Scientist: The target is a DUF3024 domain-containing protein from Saccharospirillaceae: MRNQISKPNSTVPTDFERRQIDRQVQNFLLNVVPVNYRGPGEVRFSAEQWTVELFEVQAHPVHRQRGVRLPLALLRSDGRGQPWQLFFRGEQGHWREYPVTDKQPFLRLEAALAEIESDKYRVFW

The starting antibody Fv, numbered sequentially along each chain, is: VH: EVQLVESGAEVKKPGSSVKVSCMASGGTISFYTFSWVRQAPGQGLEWMGGIITYRGRLNYAQKFQGRVTITADASTSTVYMELSSLRSEDTAVYYCARGGSYDYDDDDPDDLDVWGQGTTVTVSS VL: QSALTQPASLSGSPGQSITISCSGSSSDIGLFDSVSWYQQHPGKAPKLIIYDVSKRPSGVSDRLSGSKSGTTASLTISGLQAEDEADYYCSSTGIGGIKVFGGGTKLTVL

Colleague: None of these binders has been made or tested; all structures and binding effects are predictions.

Scientist: The first step is heavy D106S/light G96E. Heavy D106 has no stable target contact, while light G96 hydrogen-bonds backbone to backbone with target Y121. Do we lose affinity?

Colleague: Yes, predicted affinity falls, and the variant has no reliable pose. Glycine may suit that close backbone approach better than glutamate, but either mutation could be responsible.

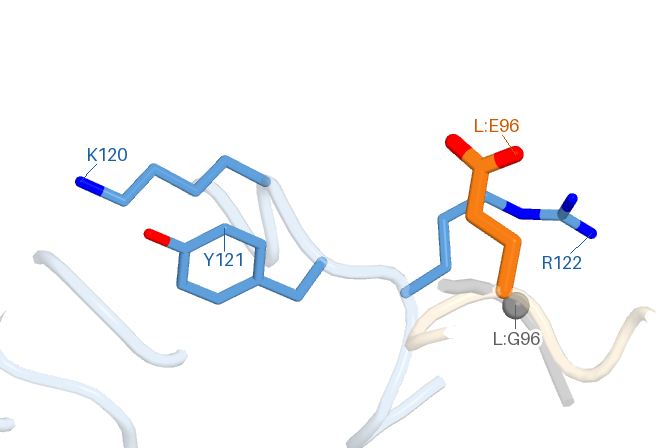
Light G96E, laid onto the earlier pose near target K120, Y121 and R122, with the old side chain gray, the new one orange and target residues blue. In every panel, a dashed line is a polar contact in that particular model; the text goes by what most predictions agree on, which may be fewer bonds.

Scientist: Back on the starting design, take heavy D103Y/D106I in CDR-H3, where D103 makes a backbone hydrogen bond with target R89. True or false: binding weakens.

Colleague: True, it is predicted to bind far less well, again without a trustworthy pose. Swapping two acids for bulky, hydrophobic residues may suit this arginine-rich surface poorly.

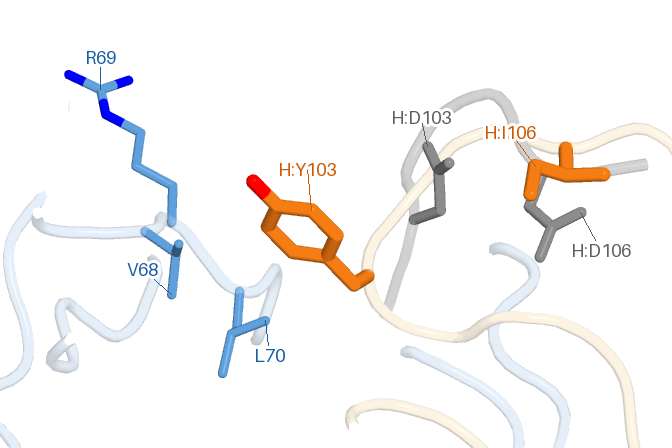
Heavy D103Y/D106I near target V68, R69 and L70.

Scientist: Heavy Y54, in CDR-H2, rests on target L70 and makes a backbone hydrogen bond with Q58. How should Y54F rank against the starting design?

Colleague: Above it in predicted binding, so it becomes the current lead. F54 stays on L70, though the Q58 bond is absent from this model. Heavy T33 and N59 gain hydrogen bonds to target E91, and heavy Y102 reaches target P71. The ring probably does the work against the leucine, with no need for a hydroxyl.

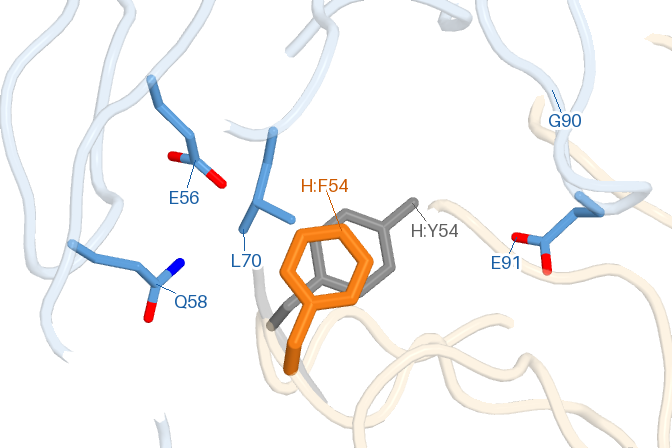
Heavy Y54F with target E56, Q58, L70, G90 and E91.

Scientist: Heavy N59 now bonds to target E91, which light G97 only grazes. What happens to affinity with heavy N59V/light G97R?

Colleague: Predicted affinity falls. Light R97 hydrogen-bonds to the backbone of target R89 and V123, but valine cannot keep the E91 bond, and heavy I52 loses its packing there too. The new bonds may not repay the losses around that glutamate.

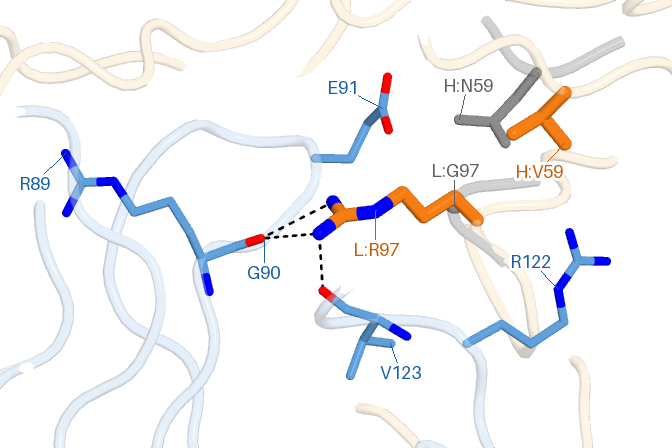
Heavy N59V/light G97R with target R89, G90, E91, R122 and V123.

Scientist: Light D33, in CDR-L1, makes a backbone hydrogen bond with target R96. If we make D33E, do we lose affinity?

Colleague: Yes, the predicted loss is large, and no dependable pose emerges. The charge is unchanged, so the contacts don't explain it. Perhaps the short aspartate helps shape the loop.

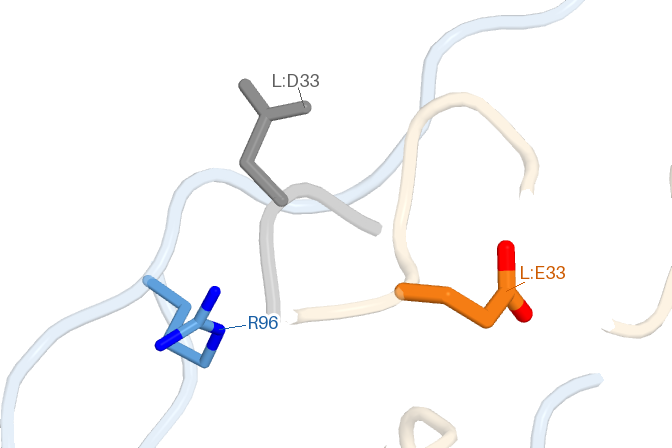
Light D33E, laid onto the earlier pose beside target R96.

Scientist: Next is heavy L112V/light D52N. Heavy L112 has no lasting target contact, and light D52, in CDR-L2, forms a salt bridge with target R96. True or false: this binds less well than the current lead.

Colleague: False; it is predicted to bind far better and becomes the current lead. Light N52 hydrogen-bonds to R96, and heavy V112 packs against target Q92. The pose shifts: heavy G100 gains a backbone bond with target E91, while heavy T33 and N59 lose their bonds to it. The new fit may outweigh the lost salt bridge, but neither mutation can be credited alone.

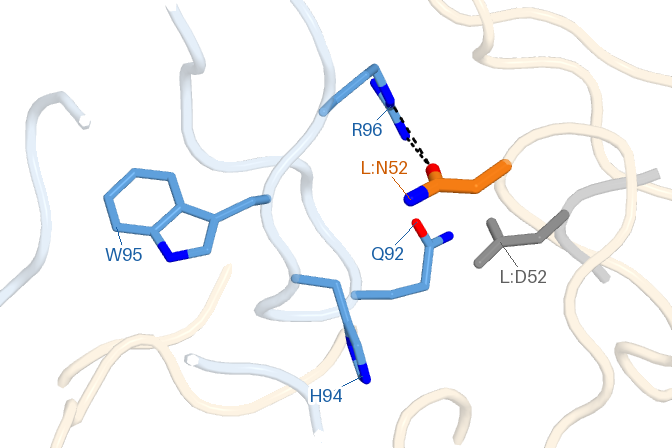
Light D52N with target Q92, H94, W95 and R96.

Scientist: In this pose, heavy D105 forms a salt bridge with target R69. Where should D105I rank?

Colleague: Far below the current lead in predicted binding. Isoleucine finds no stable contact, and neighbouring heavy Y104 lets go of target N3. The charge pair probably helps anchor this stretch of CDR-H3.

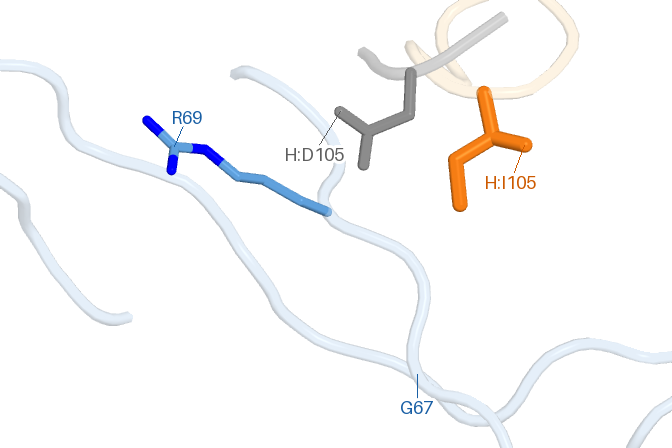
Heavy D105I near target G67 and R69.

Scientist: Light Y51, a framework residue, lies against target Q92 and H94 and hydrogen-bonds to H94. Light N52 bonds to target R96. What does light Y51K/N52R do to affinity?

Colleague: Predicted affinity falls sharply. K51 holds no steady contact, and R52 rests on H94 without the R96 bond. Losing the ring and adding positive charges near a target arginine could both hurt.

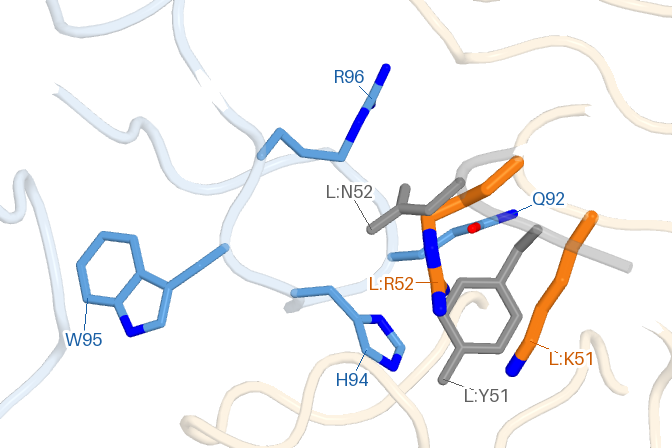
Light Y51K/N52R with target Q92, H94, W95 and R96.

Scientist: If we make light N52I alone, replacing that hydrogen-bond partner of target R96, do we lose affinity?

Colleague: No, predicted affinity is about the same, and the current lead stays. I52 packs against target H94 and R96, although light S34 loses contact with R96. Packing apparently can stand in for the hydrogen bond.

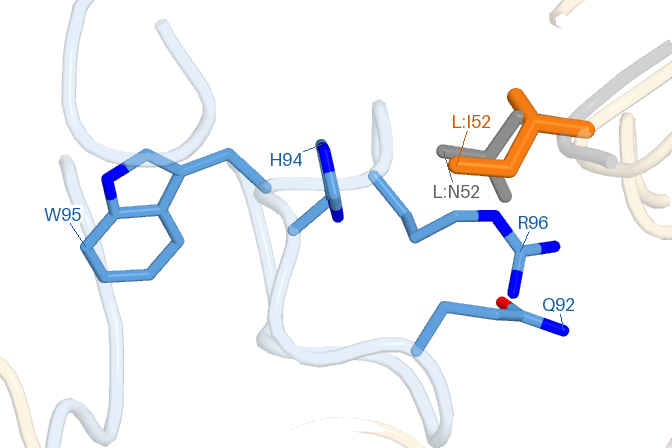
Light N52I with target Q92, H94, W95 and R96.

Scientist: Heavy Y102 packs against target R89 and E91, and light Y51 against target Q92 and H94. True or false: heavy Y102V/light Y51Q weakens binding.

Colleague: True, predicted binding is much weaker. Heavy V102 only brushes target L70 and P71, and light Q51 hardly reaches Q92 and H94. Heavy V112 loses Q92 as well. Smaller side chains probably cannot cover what the rings do, though their shares of the loss are unknown.

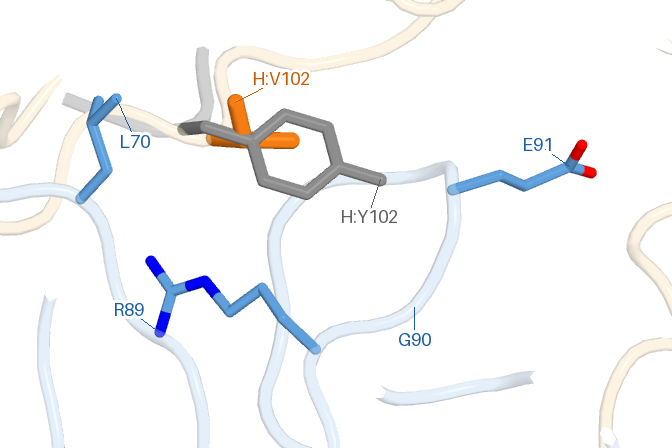
Heavy Y102V with target L70, R89, G90 and E91.

Scientist: Heavy F31, in CDR-H1, sits on target P61, V68 and L70. Heavy F54 also touches L70 and has the Q58 backbone bond in this pose. How should heavy F31Y/F54V rank?

Colleague: Far below the current lead, by prediction. Y31 keeps its contacts and adds target H60. V54 still touches L70 but lacks the Q58 bond, and heavy D103 and Y104 lose contacts too. Valine may be too small, but this pair cannot settle that.

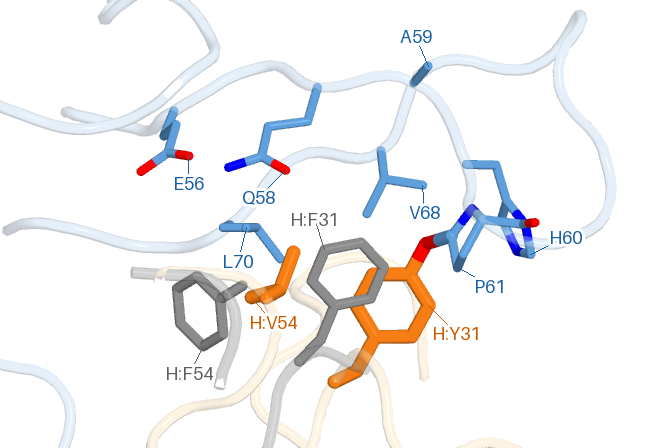
Heavy F31Y/F54V with target Q58, H60, P61, V68 and L70.

Scientist: Heavy Y104 packs against target N3, R69 and P71, hydrogen-bonds to E53, and makes backbone bonds with N3 and R69. Light D33 has its backbone bond with target R96. What happens with heavy Y104Q/light D33Y?

Colleague: Predicted affinity falls. Heavy Q104 holds R69 and P71 but gives up N3 and E53, and the heavy D105 salt bridge disappears. Light Y33 scarcely meets R96. Glutamine seems to replace only part of the tyrosine, though the light mutation may contribute.

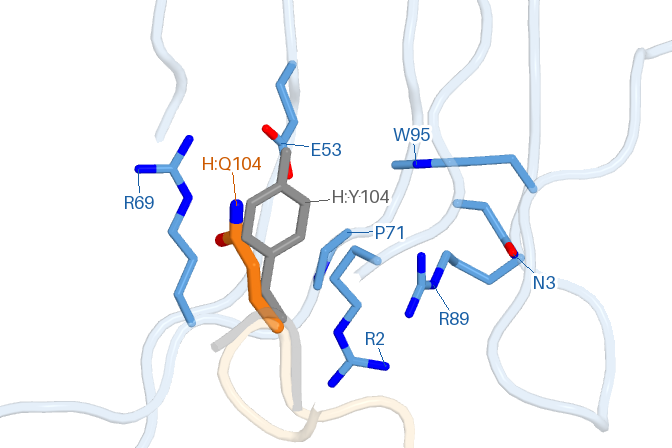
Heavy Y104Q with target N3, E53, R69 and P71.

Scientist: If we make heavy F54V by itself, changing the residue that meets target L70 and Q58, do we lose affinity?

Colleague: Yes, a great deal, the prediction says. V54 again touches L70 without the Q58 bond, and heavy G100, D103 and Y104 lose contacts. So this mutation suffices for a large loss, and F31Y need not be to blame earlier. A ring probably fills the space in a way that supports CDR-H3's fit.

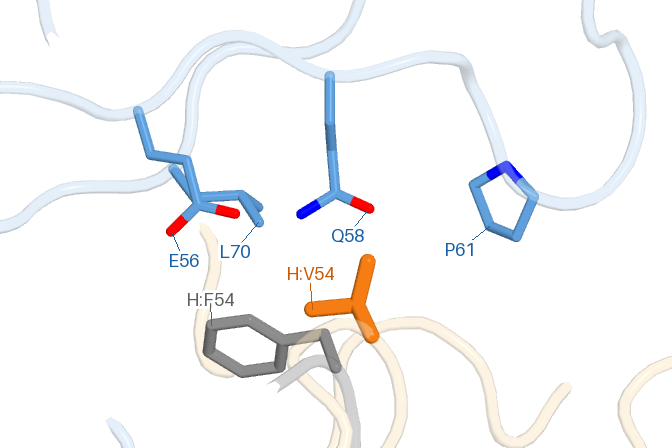
Heavy F54V with target E56, Q58, P61 and L70.

Scientist: Consider heavy Y104Q/light N52Y, changing the tyrosine on target N3, E53, R69 and P71 and the asparagine bonded to target R96. True or false: binding weakens.

Colleague: True, it is predicted to bind far less well. Heavy Q104 keeps only P71, and light Y52 leans on R96 without a hydrogen bond. The heavy D105 salt bridge goes in both Y104Q variants, suggesting that Y104 helps position its neighbour. The part played by N52Y is unresolved.

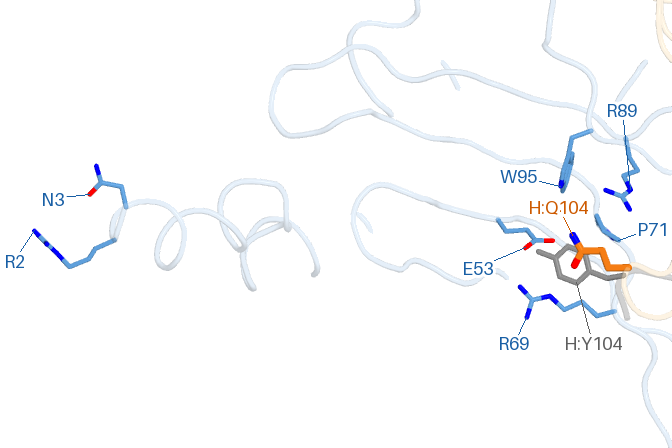
Heavy Y104Q with target R2, N3, E53, R69 and P71.

Scientist: Heavy S101 makes a backbone hydrogen bond with target R2, and light L31 packs against target P99 and Y121. Where should heavy S101G/light L31I rank?

Colleague: Far below the current lead in predicted binding. Heavy G101 loses R2 and just skims target Q92 and G93, while heavy G100 loses its bond to target E91. Light I31 keeps P99 but not Y121. Glycine may loosen CDR-H3, and isoleucine's earlier branching may spoil the reach to Y121.

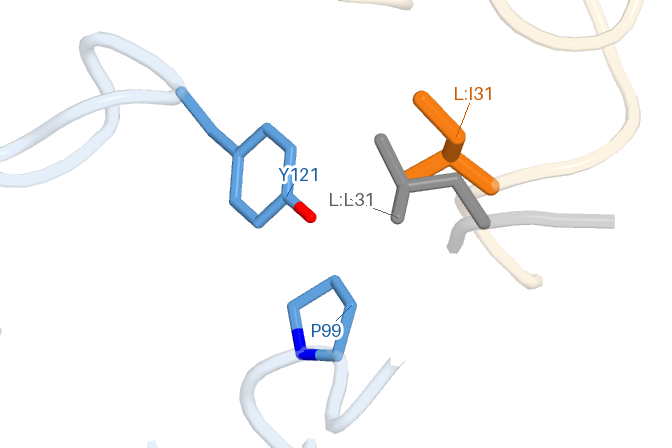
Light L31I with target P99 and Y121.

Scientist: Which design is best overall?

Colleague: The one carrying heavy Y54F/L112V and light D52N, predicted to bind far better than the start, with a confidently modelled interface: VH: EVQLVESGAEVKKPGSSVKVSCMASGGTISFYTFSWVRQAPGQGLEWMGGIITFRGRLNYAQKFQGRVTITADASTSTVYMELSSLRSEDTAVYYCARGGSYDYDDDDPDDVDVWGQGTTVTVSS VL: QSALTQPASLSGSPGQSITISCSGSSSDIGLFDSVSWYQQHPGKAPKLIIYNVSKRPSGVSDRLSGSKSGTTASLTISGLQAEDEADYYCSSTGIGGIKVFGGGTKLTVL

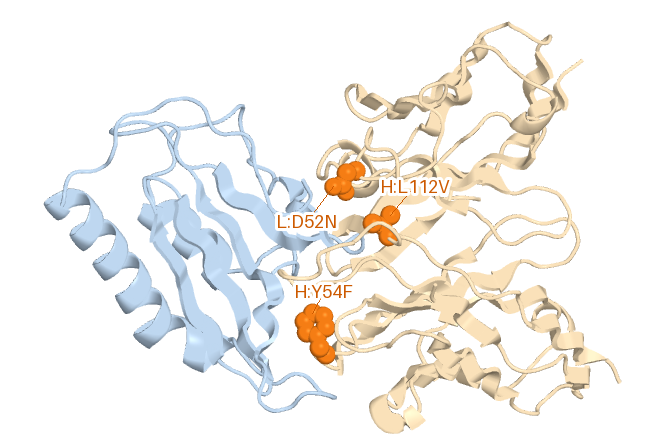
The final complex, with the target pale blue, the binder pale orange and side chains that differ from the start as orange spheres.

Scientist: What does this target want from a binder?

Colleague: The predictions favor phenylalanine at heavy 54 against target L70, and aspartate at heavy 105 opposite target R69. With light D33, these have the clearest support from single mutations. Paired mutations suggest keeping tyrosines at heavy 102 and 104 and light 51, which cover target R89 and E91, R69 and P71, and Q92 and H94 respectively. They also point to keeping heavy D103 and S101, and light L31 and G96 beside target Y121. Heavy F31 and light F32 supply further hydrophobic packing in the model.

Opposite target R96, a neutral asparagine or isoleucine serves at light 52, in designs with valine at heavy 112. The predictions disfavor shrinking the interface rings, trading CDR-H3 acids for hydrophobic residues, lengthening light D33, and putting positive charges at both light 51 and 52.